Student: Which surface of the target does this minibinder cover?

Tutor: It covers a patch of helices and neighbouring loops on a haloacid dehalogenase superfamily hydrolase from Termititenax. Every structure and outcome here is predicted, and none is measured.

Student: The target's sequence is: MPLNLTAKKLFLFDFDGTLVNTAAGILSSINYTREHYGLPALDFKQARQHIGTGRGNLLDGILIEKPGIDRAAATLLFQEHHDTHMYEQIRFYPGLAVFLQRLRAAQKLLGIVSNKQRHLLVQILEHLKSPVAFDLIIGADTLPERKPSALPLLHACATLKTPPDQAVMFGDSIYDVLAGQNAGILTIGCAWGFQGAEPFRSNPPDWVIENIQEIII

The 88-residue starting binder is: LDASAEIYQANDRYHVVFLEIDGEPYSFVAKPKKPGDKDATNEAYHAKKSPDFDKKVKAKVTFVDDDTVKIKIKDKDGKLTLTLKRVQ

Here is the predicted structure of the unmutated complex.
């Protein structure tokens, strides 16, 4: 059943697993780091639950077999590899580039709210030749708090002069759902992301969609 | 002379304030020091990248009671204190 968002003015998106499929580069760097510490490679299914949790939580999850490892050293190793491999098989999810163009044509405000570092978001959008410019890009390092805190979503609302009841948040992880609930912003779970619909079982968003064509603007 | 505000409480931790003074808009996020505090609110400054927020503005919101809010605004041009009553 289509969901009508014509009345909404501010459209906020998670990045990894929502707008852009960044899984291949992240998995490559996970496995580079694991190999350094003598651990077998993970496939995507094994790794996906750790993606989108923030860099510190990611490293803890993917190195759980080696609890005594210097986490700072592992973080740097991951970061160095990822900085040069993050473009691997990178693309917008199906329909998302067109959807963003339609939102812009409808004069909607567009924002990114991600737990990825801001400069990486900008670099990836430039690499992909994004069809739109975003009115605001909030990364993990942009504000004192990140998702699941309400702060990034509310900051977007304040900055773009849009009340929270006229905003909507799209995301594929529990952090997006919690951030939206904490902000009082309509939250749409994107089941095409890294973990499908599984993150939405314990804390369901307002809506779950399987593809972006379910949204009317 | 003429000021109005819309304040949205998100959870018990944050308020989003849309303030208008003589047609000039100000928007910010205010955070109580502790959840439920009424008389102390820290400013949340946007970092940049909004034409409507090209000035840095310090703002403090104090909930005097359920119907009355005091808003202090300070920027490079000066400071202003407003006392606003809830409109029924």
């Amino acid at each position: 059943m289509p969901l009508n968002l014509t009345a909404k003015k501010l459209f906020l998106f998670d990045f990894d697993g929502t707008l852009v499929n960044t899984a291949a580069g992240i998995l490559s760097s996970i496995n580079y780091t694991r190999e350094h510490y003598g651990l077998p490679a993970l496939d995507f299914k094994q790794a996906r639950q750790h993606i989108g949790t923030g860099r510190g939580n990611l490293l803890d999850g993917i190195l759980i077999e080696k609890p005594g490892i210097d986490r700072a050293a592992a973080t740097l190793l991951f970061q160095e590899h990822h900085d040069t491999h993050m473009y691997e098989q990178i693309r917008f999810y199906p329909g998302l580039a067109v959807f963003l163009q339609r939102l812009r044509a409808a004069q909607k405000l567009l924002g990114i709210v991600s737990n990825k570092q801001r400069h990486l978001l900008v670099q990836i959008l430039e690499h992909l030749k994004s069809p739109v410019a975003f009115d605001l890009i909030i990364g993990a390092d942009t504000l004192p708090e990140r998702k699941p805190s309400a702060l990034p979503l509310l900051h977007a609302c304040a900055t773009l002069k849009t009340p929270p009841d006229q905003a909507v948040m799209f995301g594929d992880s529990i952090y997006d759902v919690l951030a939206g609930q904490n902000a009082g912003i309509l939250t749409i779970g994107c089941a095409w992301g890294f973990q499908g619909a599984e993150p939405f079982r314990s804390n369901p968003p307002d809506w779950v969609i399987e593809n972006i064509q379910e949204i009317i603007i | 002379l003429d000021a109005s505000a819309e304040i949205y409480q998100a959870n018990d931790r944050y308020h989003v304030v849309f303030l208008e003074i003589d047609g000039e808009p100000y928007s910010f996020v205010a955070k109580p020091k502790k959840p439920g505090d009424k008389d102390a609110t820290n400013e949340a400054y946007h970092a940049k990248k909004s034409p409507d927020f090209d000035k840095k503005v310090k703002a403090k919101v104090t909930f005097v009671d359920d119907d009355t809010v005091k808003i202090k605004i300070k920027d490079k041009d000066g400071k202003l204190t407003l006392t606003l009553k809830r409109v029924q």

What does Val16Phe, in the binder's second strand, do?

Tutor: The modelled interaction gets much weaker. Val16 rests against Leu154 and Ala158 on a target helix, and with phenylalanine the binder has no reliable placement. The ring is probably too bulky there.

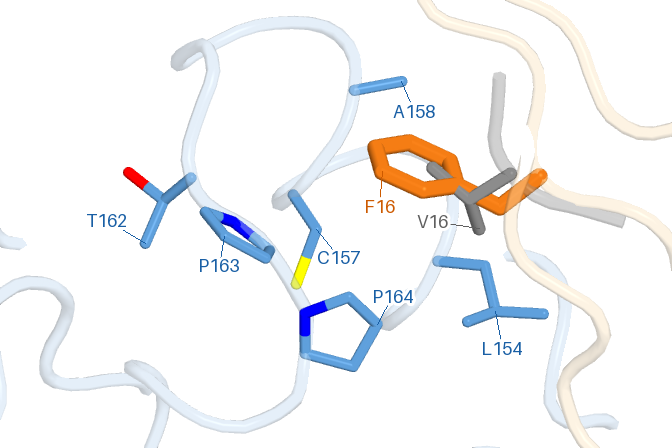
Val16Phe is shown near target Leu154 and Ala158, with the old side chain gray, the new one orange and target residues blue. These views use one predicted model apiece and draw its polar contacts as dashes; some don't hold up in repeat predictions, and the text doesn't count them.

Student: What about Phe18Gln, further along that strand?

Tutor: It weakens the predicted interaction sharply. Phe18 lies against target Cys157, Lys161, Thr162 and Pro163, while the variant's position is uncertain. A polar amide may be a poor substitute for that nonpolar packing.

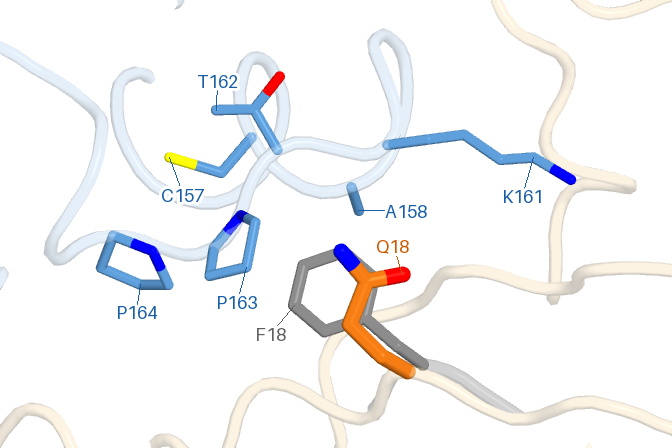
Phe18Gln is laid onto the earlier pose beside target Cys157, Lys161 and Pro163.

Student: And Tyr14His, also in the second strand?

Tutor: The modelled interaction gets weaker. Tyr14 hydrogen-bonds to target Glu145 and Ser149 and touches Ala150, Leu151 and Leu154. Histidine gives no dependable pose, perhaps because its shorter, more polar ring covers those residues less well.

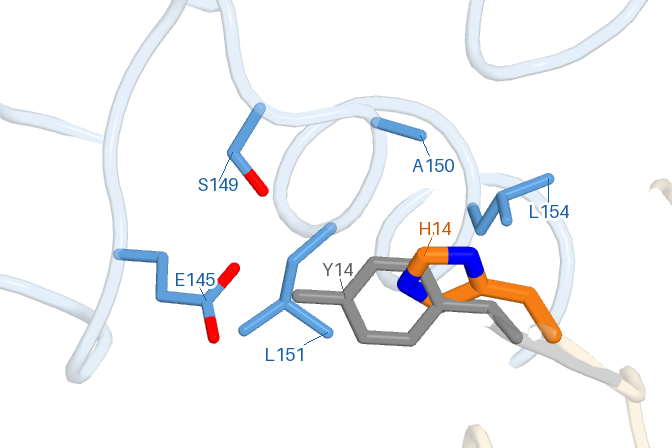
Tyr14His appears with target Glu145, Ser149 and Leu154.

Student: How does the loop swap Asp52Glu fare?

Tutor: The predicted interaction is essentially unchanged, so the starting design remains the running best. Neither side chain keeps a steady contact with the target, which likely leaves the extra length little to do.

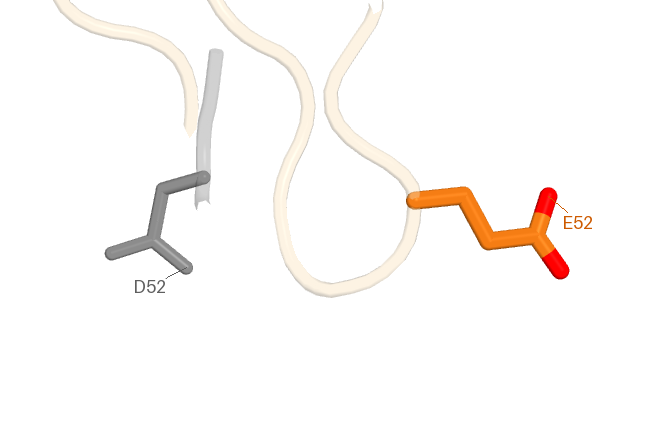
Asp52Glu is shown with the old binder laid onto the new pose and no target residue close enough to draw.

Student: Back in the second strand, what happens with Val16Ala?

Tutor: The computed interaction becomes far weaker, and the binder cannot be placed with confidence. Alanine lacks valine's branches for reaching target Leu154 and Ala158. Together with phenylalanine, this suggests that the site needs a close match in size.

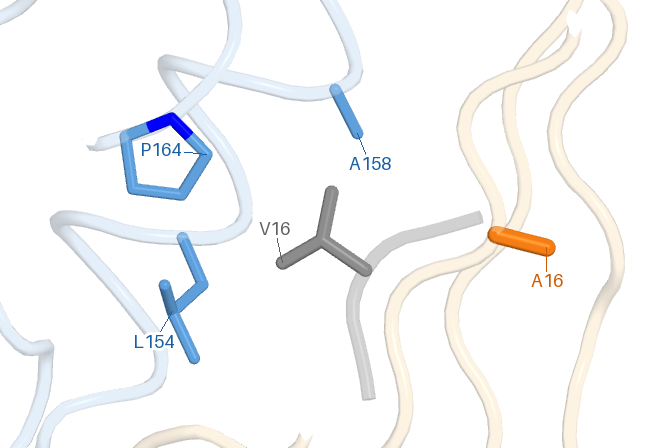
Val16Ala is laid onto the earlier pose near target Leu154, Ala158 and Pro164.

Student: What does Ser27Pro do, in the loop before the third strand?

Tutor: The modelled interaction gets stronger, and this variant becomes the running best. Serine touches target Ala158, whereas proline also reaches Thr159. Its ring may help by adding nonpolar surface and stiffening the loop.

The pose shifts too. Binder Ala10 trades target Ala183 for Pro164, while binder Asn11 gains contact with Ala183 and a hydrogen bond to the backbone of Gln181. Binder Tyr14 loses its bond to Glu145 and its contact with Leu151. The benefit may therefore extend beyond the proline's own contacts.

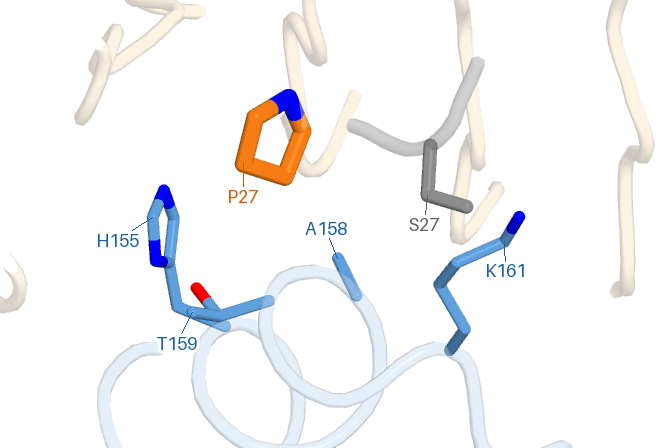
Ser27Pro sits beside target Ala158 and Thr159.

Student: With Pro27 kept, how about Asn11Val, in the loop after the first strand?

Tutor: That makes the predicted interaction much weaker. Asn11 hydrogen-bonds to the target backbone at Gln181 and Asn182. Valine still touches target Ala183 and Gly184, but its side chain cannot make those bonds, which probably explains the loss. Binder Ala10 also parts from target Pro164.

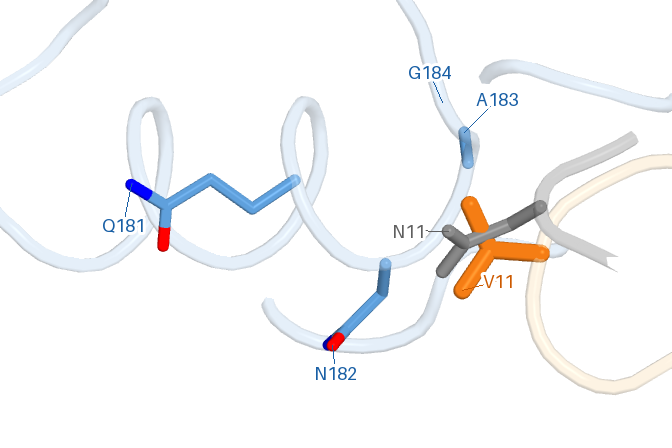
Asn11Val is drawn with target Gln181, Asn182, Ala183 and Gly184.

Student: And Phe18Ile, in the second strand?

Tutor: The modelled interaction strengthens, so Ile18 joins Pro27 in the running best. Phenylalanine here contacts target Ala158, Lys161, Thr162 and Pro163, and isoleucine keeps only Ala158 and Lys161. The contacts alone do not explain the gain. Unlike glutamine, isoleucine stays nonpolar, and its branched shape may suit the strand.

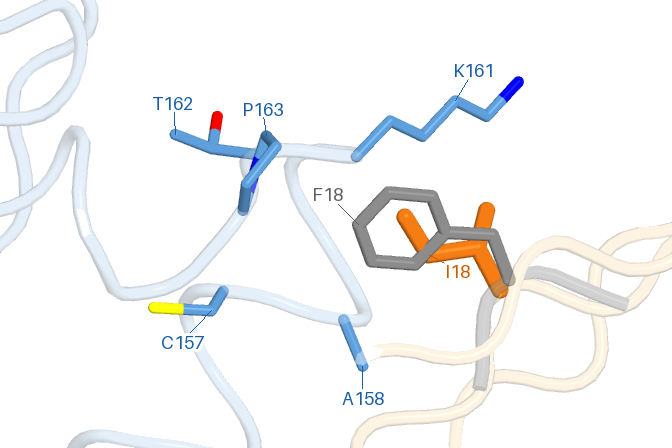
Phe18Ile appears near target Ala158, Lys161, Thr162 and Pro163.

Student: What comes of the loop swap Phe53Tyr?

Tutor: A far weaker interaction is predicted. In the running best, Phe53 nestles against target Leu136, His155 and Thr159, but tyrosine yields no trustworthy pose. Its added hydroxyl might crowd the site or be buried without a partner.

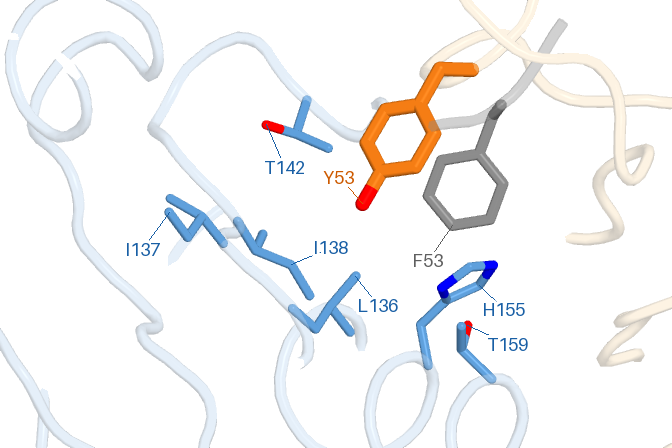
Phe53Tyr is laid onto the earlier pose among target Leu136, His155 and Thr159.

Student: How does Phe28Glu, in the third strand, turn out?

Tutor: The modelled interaction weakens greatly, leaving the pose uncertain. Phe28 only grazes target His155 and Ala158, so direct contacts explain little. The ring may support the binder's own fold in a way that charged glutamate cannot.

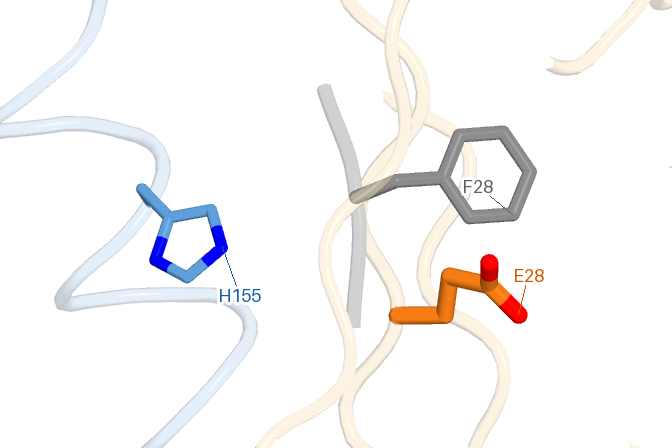
Phe28Glu is laid onto the earlier pose near target His155.

Student: What about Glu43Gln, in the fourth strand?

Tutor: The computed interaction stays about the same, and the swap is not kept. Glutamate just brushes target Pro144, and glutamine makes no lasting contact, so the charge seems to matter little.

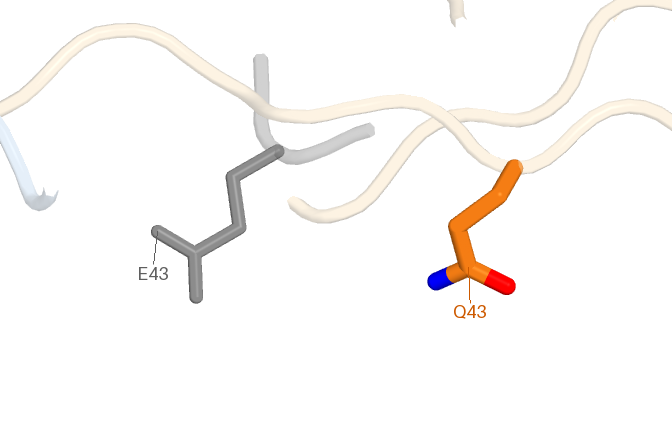
Glu43Gln is shown with the old binder laid onto the new pose and no target residue within drawing range.

Student: And Asn11Phe, in the loop after the first strand?

Tutor: The predicted interaction gets much weaker. Phenylalanine touches target Gly184 but loses Ala183 and the backbone hydrogen bonds, and binder Ala10 again loses target Pro164. As with valine, nonpolar surface apparently cannot replace the amide's bonds.

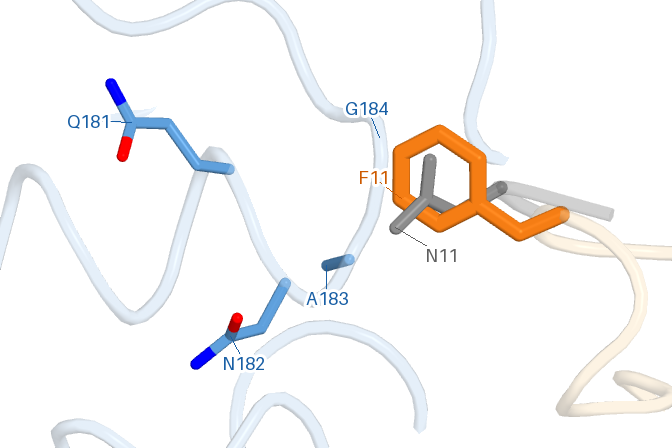
Asn11Phe is shown beside target Gln181, Asn182, Ala183 and Gly184.

Student: What does Val29Tyr do in the third strand?

Tutor: It leaves the modelled interaction far weaker. Val29 fits against target Leu151, Leu154 and His155, whereas the variant has no convincing placement. Tyrosine is probably too large to lie between strand and helix.

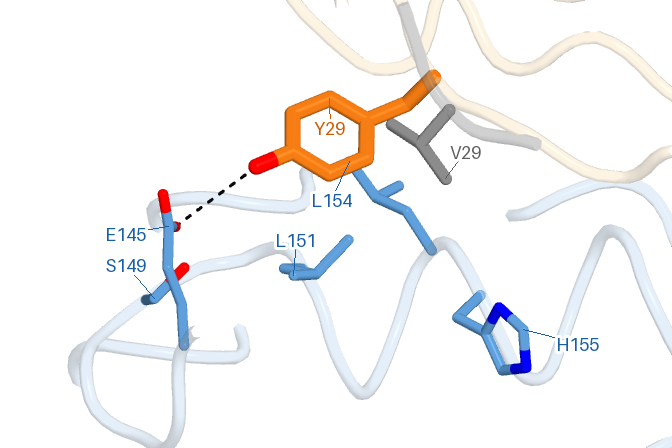
Val29Tyr appears with target Leu151, Leu154 and His155.

Student: How about Val16Tyr, in the second strand?

Tutor: Here too the predicted interaction is much weaker. Val16 now contacts target Leu154, Cys157, Ala158 and Pro164, and tyrosine gives no reliable pose. Both aromatic rings and the smaller alanine fare poorly, which points to a valine-sized space.

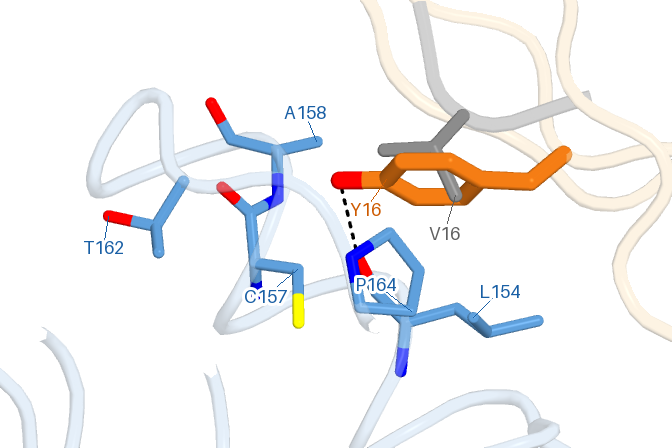
Val16Tyr is drawn among target Leu154, Cys157, Ala158 and Pro164.

Student: What happens with Glu43Leu, in the fourth strand?

Tutor: The modelled interaction gets stronger, and Leu43 enters the running best. Where glutamate merely skims target Pro144, leucine settles against Leu151. Binder Ala44 gains contact with target Pro144 and Leu151, and binder Asn11 with Asn182. Meanwhile, binder Tyr45 leaves Pro144, and binder Asp52 loses a salt bridge to target Arg118. Since glutamine makes little difference, the benefit likely comes from nonpolar packing rather than from removing the charge.

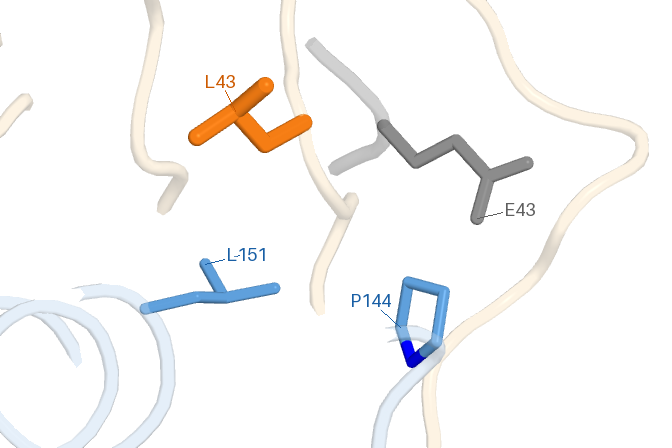
Glu43Leu sits near target Pro144 and Leu151.

Student: And Tyr8Arg, in the first strand?

Tutor: The computed interaction weakens sharply, so Tyr8 stays. Its ring lies against target Pro163 and Pro164, and with arginine the binder's position is uncertain. Aromatic rings often stack well on prolines, and a flexible, charged side chain probably cannot match that fit.

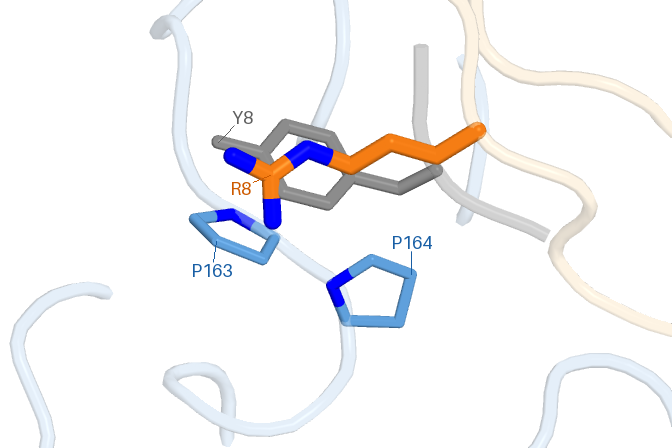
Tyr8Arg is shown with target Pro163 and Pro164.

Student: Which design is best overall?

Tutor: The variant carrying Phe18Ile, Ser27Pro and Glu43Leu. Its modelled interaction is far stronger than the starting design's, and its interface is confidently predicted.

Its sequence is: LDASAEIYQANDRYHVVILEIDGEPYPFVAKPKKPGDKDATNLAYHAKKSPDFDKKVKAKVTFVDDDTVKIKIKDKDGKLTLTLKRVQ

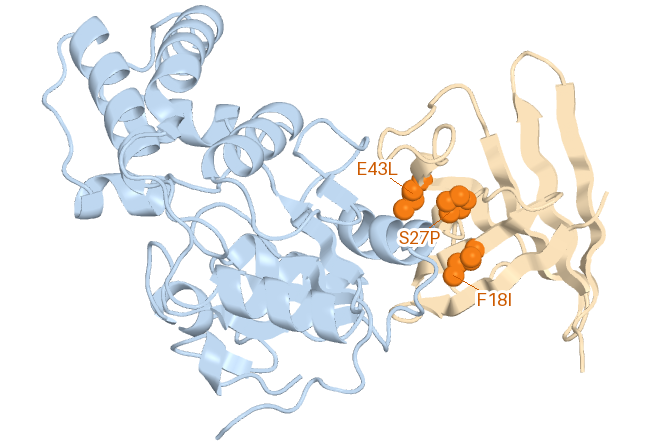
The final complex shows the target in pale blue and the binder in pale orange, with binder Ile18, Pro27 and Leu43 as orange spheres.

Student: So what does this target want from a binder?

Tutor: The predictions favor compact nonpolar side chains along the target helix that carries Leu151, Leu154 and Ala158. Binder Val16 and Val29 sit at the centre, with Ile18, Pro27 and Leu43 extending the packing.

Around them, the predictions favor aromatic rings: binder Tyr8 on target Pro163 and Pro164, binder Tyr14 on Ala150 and Leu154, and binder Phe53, which in the final model lies on Leu143 and Pro144. They also favor an amide at binder position 11 that hydrogen-bonds to the target backbone. Binder Glu20 forms a salt bridge with target Lys161, though no swap tests its value.

The predictions argue against aromatic bulk at binder positions 16 and 29, shrinking Val16, and making Asn11 nonpolar. They also disfavor added polarity or charge at binder positions 8, 14, 18, 28 and 53, even as little as a hydroxyl on Phe53.